The target is the sulfur carrier protein ThiS from Planctomycetaceae.

Target sequence: MAELNAQQSPGEIVVTINSQERSLPVEMNLTQLIELLKLEPRYLAIELNGQVISRKLHATTRLTEGDVLEVVTLVGGG

Starting binder sequence: SNDLEEKELVFLIRLLVPQMIFLIDTYLPESKKAREEIKKKIKKILSEAEKNPKNAAEFLKKLIKIRREIKKKINQ

Folding the sequences together gives this model.
Amino acid sequence: MAELNAQQSPGEIVVTINSQERSLPVEMNLTQLIELLKLEPRYLAIELNGQVISRKLHATTRLTEGDVLEVVTLVGGG
Amino acid sequence: SNDLEEKELVFLIRLLVPQMIFLIDTYLPESKKAREEIKKKIKKILSEAEKNPKNAAEFLKKLIKIRREIKKKINQ
Repeated sequence: MAELNAQQSPGEIVVTINSQERSLPVEMNLTQLIELLKLEPRYLAIELNGQVISRKLHATTRLTEGDVLEVVTLVGGG
Repeated sequence: SNDLEEKELVFLIRLLVPQMIFLIDTYLPESKKAREEIKKKIKKILSEAEKNPKNAAEFLKKLIKIRREIKKKINQ
């Protein structure tokens, strides 16, 4: 029976986005998440763990295991 | 924070409030009176954000919390 090895490359984290769990690569920042979700950064609001994160902070805000996000799209009827 | 960030956040609040009103009017399973009270509250938050842009992040956080509560009630 094969077992997992003792080494692992960078893995994934599990976060909650709009009440749904999602696996993301480790070290992903909010800019990369917005690109993954194909959203327009000028017309969304992001709350991370209860805090509004303004657009200027997206590229320097990394996601970690267990993060809770609310991503609100604000164009095209919601 | 700076003036540009404050204007950005007030802009987002201006976009969010009509979307929340749409959710309330279309989907919220509450009485007419309860729906009107919630709409009045979120419109007041917008008015306060426009008067106090320095506090826009706090107001946006309040709106996001209210929106989450609305969506929970819509989804049961």

Every structure and binding outcome here is computed, not measured.

Is binding lost with L15I? In the template, meaning the best design so far, L15 on the binder's first helix rests against target L74.

Prediction: Yes, binding declines sharply. No reliable bound arrangement emerges. Isoleucine is similarly hydrophobic but branches nearer the backbone, so shape probably matters here.

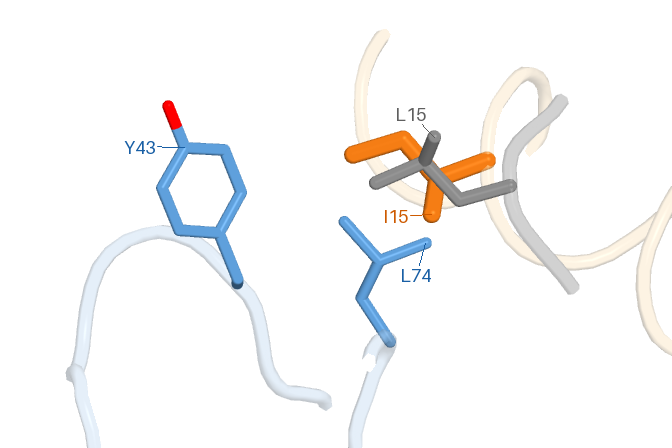
L15I near target Y43 and L74, with the old side chain gray, the new one orange and target residues blue. The close-ups each come from a single predicted structure, whose polar contacts are dashed; the text follows the consensus of the predictions, so the two can differ.

Does A57K/L60E hold the target more firmly than the template does? On the binder's third helix, A57 grazes target V52, while L60 lies against target A45 and V52.

Prediction: No, far less firmly. The binder finds no convincing placement. Charge may be unwelcome on this nonpolar patch, though either swap could be responsible.

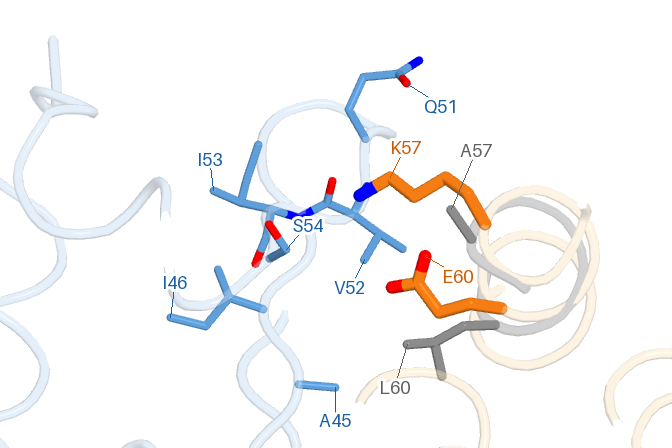
A57K/L60E overlaid on the template's pose, near target A45, V52 and I53.

Does L12H raise, lower or preserve binding? L12, on the binder's first helix, nestles against target L44, A45 and L74.

Prediction: It lowers binding. Histidine keeps target L74 and hydrogen-bonds to the backbone of target R42, which apparently fails to repay the two lost contacts.

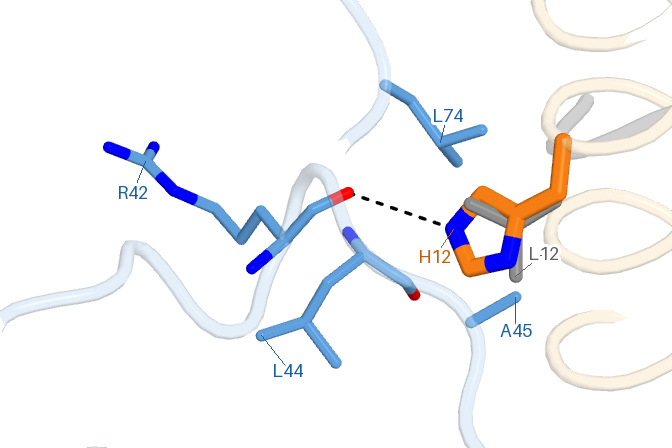
L12H among target R42, L44, A45 and L74.

Is L60S/R67H an upgrade over the template? Binder L60 covers target A45 and V52; R67, on the same helix, forms a salt bridge with target E70 and touches V72.

Prediction: No, it's a large downgrade, with no dependable complex. Serine may be too small and polar to replace leucine, but the swaps are not tested separately.

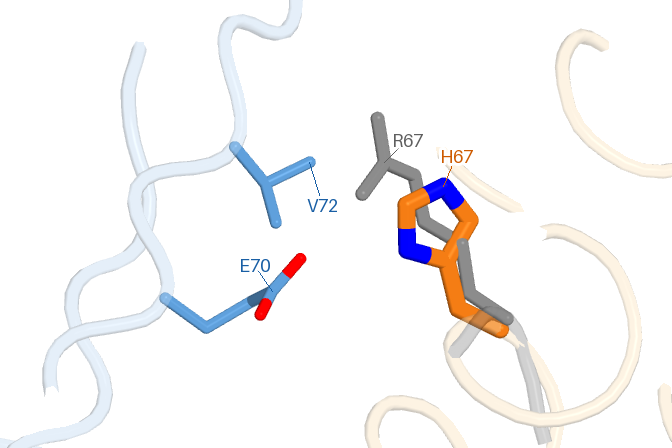
R67H overlaid on the template's pose, beside target E70 and V72.

Is L16R/R67N an upgrade? L16 on the binder's first helix touches target L74, and binder R67 meets target E70 and V72.

Prediction: No, a downgrade. R16 reaches target V72 and hydrogen-bonds to the G76 backbone, while N67 has no lasting partner. The binder shifts, gaining contacts with target R55 and Y43 but losing L60's contact with target A45. The gains seemingly fall short of the losses.

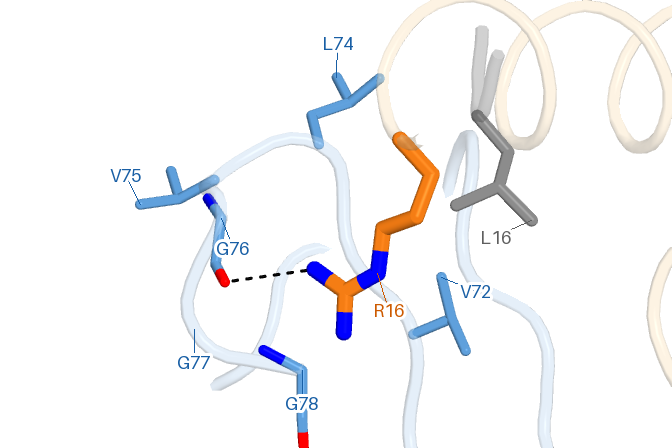
L16R near target V72, L74 and G76.

Should we worry that L12I/A57Y might wreck binding? Binder L12 sits against target L44, A45 and L74, and binder A57 just brushes target V52.

Prediction: Yes, binding worsens. Y57 settles against target V52, but I12 keeps only target L74. Binder L60 also loses target A45, and binder K61 its hydrogen bond to the target's G50 backbone, suggesting a looser fit overall.

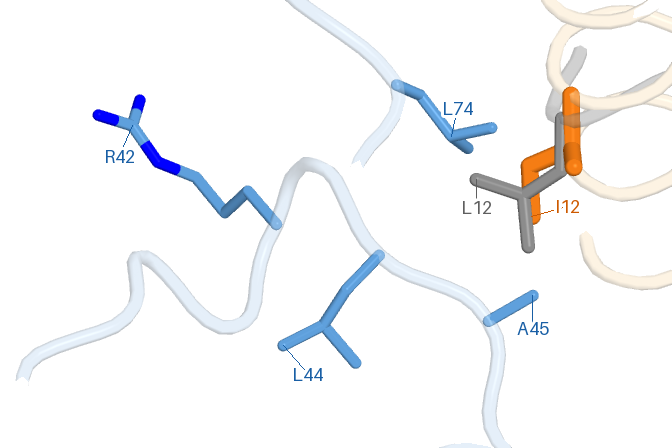
L12I among target R42, L44, A45 and L74.

Is binding lost with L60Y, which replaces the leucine lying on target A45 and V52?

Prediction: Yes, it declines steeply, and no credible complex forms. Tyrosine may be too bulky or too polar. Together with the glutamate and serine designs, this suggests a site suited to a medium-sized hydrophobic group.

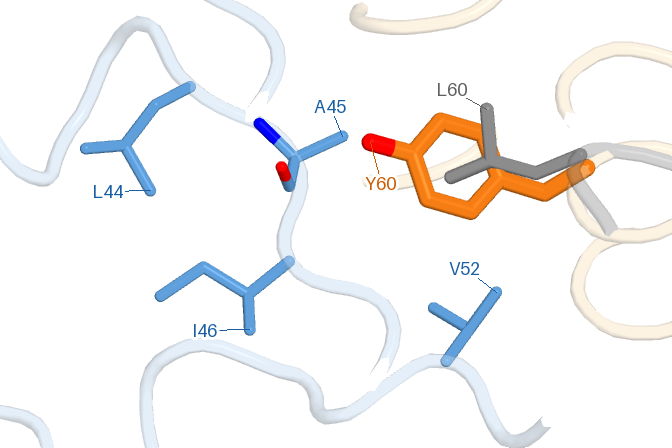
L60Y overlaid on the template's pose, near target A45 and V52.

What do you think: does L12D/S47A bind more firmly than the template? Binder L12 contacts target L44, A45 and L74; S47, on the binder's second helix, has no stable target contact.

Prediction: Yes, more firmly, and this design becomes the template. D12 still touches target L74 and adds a salt bridge to target R55, although binder F11 loses target Y43 and binder L60 loses target A45. Since A47 stays out of the interface, the new charge pair is the likelier explanation.

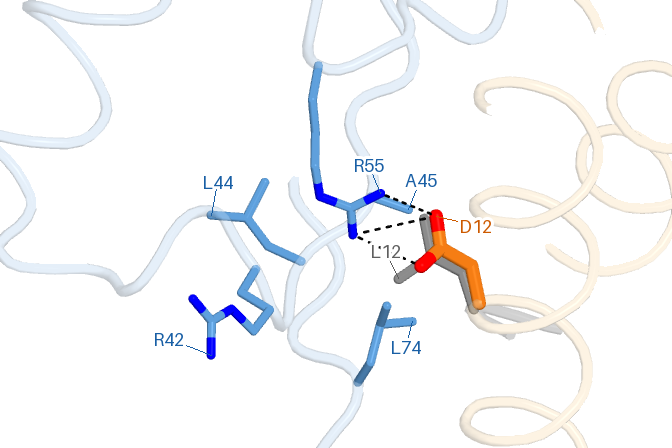
L12D near target A45, R55 and L74.

Does R68P raise, lower or preserve binding? R68, on the binder's third helix, forms a salt bridge with target E47.

Prediction: It lowers binding greatly, leaving the binder's placement uncertain. Proline removes the positive charge and tends to break helices; either could explain this.

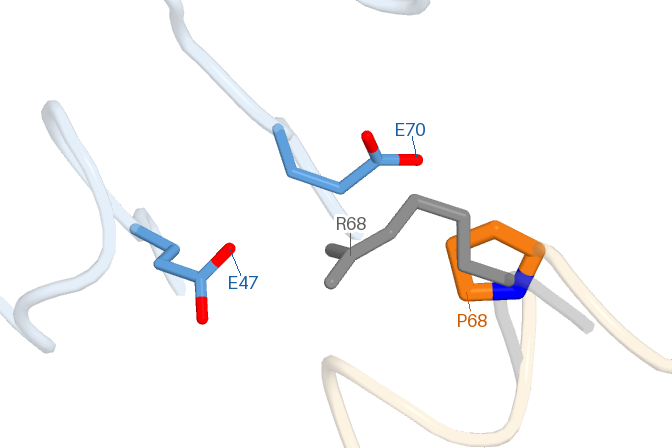
R68P overlaid on the template's pose, beside target E47 and E70.

Is D12E/R68G an upgrade over the template? Binder D12 pairs with target R55 and touches L74, while binder R68 pairs with target E47.

Prediction: No, it's a severe downgrade, without a trustworthy bound structure. Glutamate keeps the charge at greater length, whereas glycine removes a charge and loosens helices. R68G is the stronger suspect, but D12E may contribute.

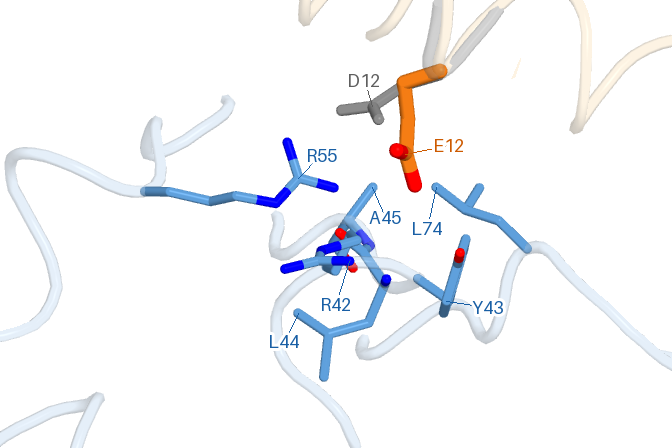
D12E overlaid on the template's pose, near target R55 and L74.

Is R67W/R68Y an upgrade? In this template, binder R67 touches target V72 and hydrogen-bonds to the G78 backbone, and binder R68 bridges to target E47.

Prediction: No, a major downgrade. No clear binding mode appears. Two bulky, neutral rings probably suit this acidic part of the target poorly.

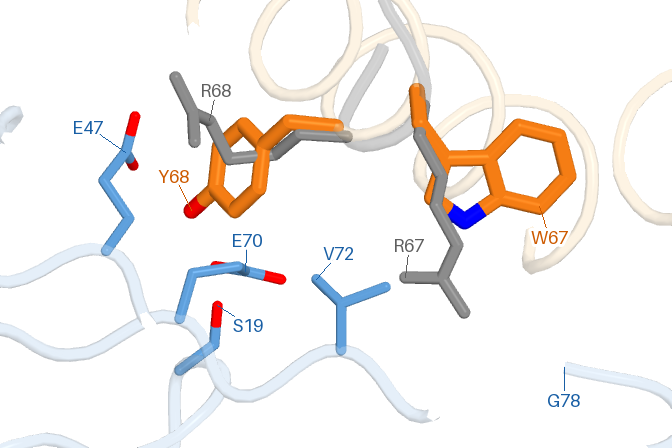
R67W/R68Y overlaid on the template's pose, near target E47, E70, V72 and G78.

Should we worry that Q19K/R67H might wreck binding? Q19, on the binder's first helix, hydrogen-bonds to the target's T73 backbone and touches G78; binder R67 meets target V72 and G78.

Prediction: No, it should enhance binding, and both swaps enter the template. K19 hydrogen-bonds to both the backbone and side chain of target T73 and lies along L74 and V75. H67 retains target V72, and binder R68 now leans on target E70. Lysine's broader contact plausibly helps, though neither swap is isolated. Since histidine is tolerated here, L60S looks the likelier cause of the earlier L60S/R67H decline.

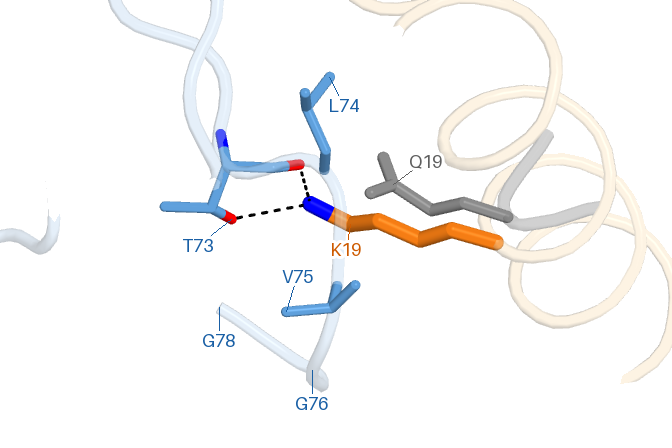
Q19K beside target T73, L74 and V75.

Is binding lost with N2Q/R14G? Both positions lie on the binder's first helix, and neither consistently touches the target.

Prediction: No, it's roughly preserved, and the template stays unchanged. The new residues make no lasting contacts either, which probably explains the indifference.

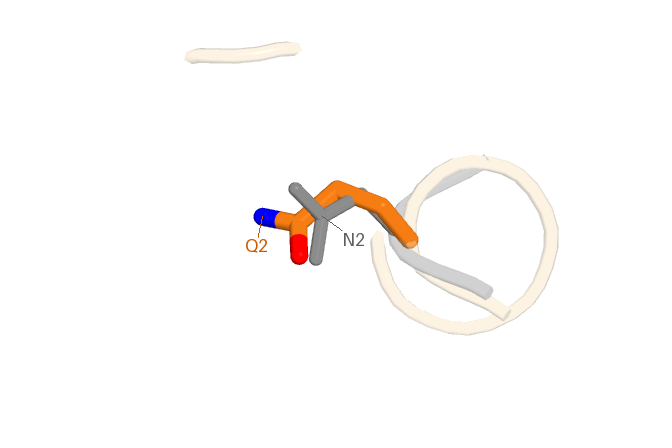
N2Q, with no target residue close enough to show.

Would you expect E8M/L15E to bind more firmly than the template? On the binder's first helix, E8 skims target R55, and L15 now rests on target Y43, L74 and V75.

Prediction: No, far less firmly, with no well-defined complex. Putting a carboxylate against that hydrophobic cluster is probably costly, echoing the sensitivity seen with L15I, although E8M may share the blame.

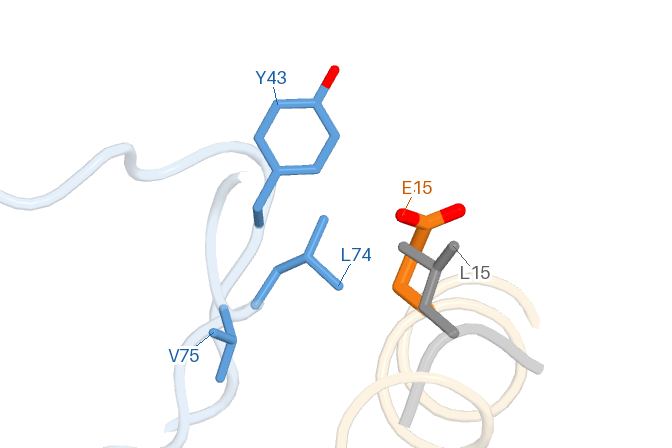
L15E beside target Y43, L74 and V75.

Does D12M/R68K raise, lower or preserve binding? Binder D12 pairs with target R55 and touches L74; binder R68 now bridges to both target E47 and E70.

Prediction: It lowers binding. M12 keeps only target L74, and K68 only target E70. Binder E8 gains a hydrogen bond to the target's R55 backbone, while binder E5 loses one to target S54. The two missing salt bridges are a plausible cause.

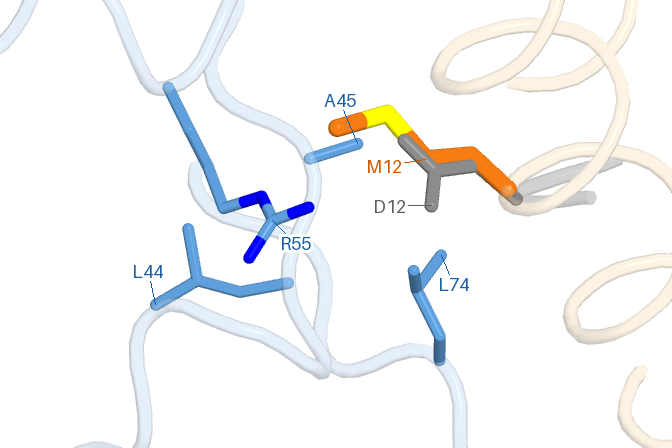
D12M among target L44, A45, R55 and L74.

Is L9F an upgrade over the template? L9, on the binder's first helix, scarcely reaches target V52.

Prediction: Yes, it's an upgrade, and the swap is kept. The ring spreads over target V52, I53 and S54, apparently filling space that leucine leaves open. Binder E8 gains hydrogen bonds to target S54 and the R55 backbone, while binder E5 loses its hydrogen bond to target S54 and binder R68 its bridge to target E47.

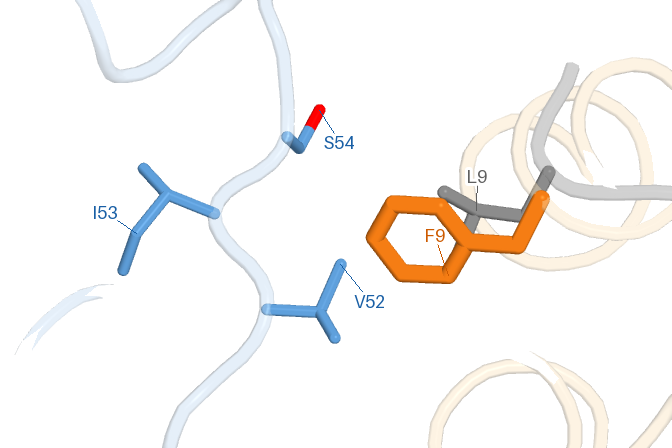
L9F beside target V52, I53 and S54.

The best design overall carries L9F/L12D/Q19K/S47A/R67H. It is predicted to bind far better than the starting binder, with a confidently modelled interface.

Final binder sequence: SNDLEEKEFVFDIRLLVPKMIFLIDTYLPESKKAREEIKKKIKKILAEAEKNPKNAAEFLKKLIKIHREIKKKINQ

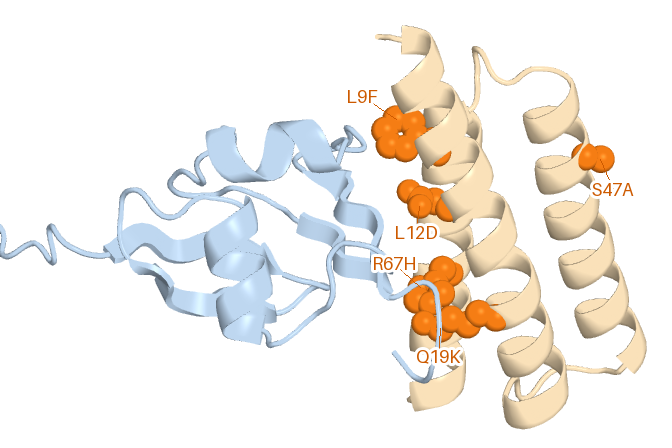
The final complex, with the target pale blue, the binder pale orange and side chains that differ from the start as orange spheres.

So what does this target want? The predictions favor a hydrophobic center supplied by two binder helices. On the first, leucines at 15 and 16 cover target L74 along with Y43 and V72, and an aromatic ring at 9 covers target V52 to S54. On the third, L60 meets target V52, while I64 and H67 meet target V72.

Around that center, they favor matched polar groups: binder D12 and E8 facing target R55, a lysine at 19 bonding to target T73, binder K61 reaching the target's G50 backbone, and an arginine at 68 facing target E70.

They argue against isoleucine or an acid at binder position 15, polar or bulky replacements at 60, and proline, glycine or an aromatic ring at 68. Of these warnings, L15I, L60Y and R68P rest on single swaps; the others are inferred from pairs.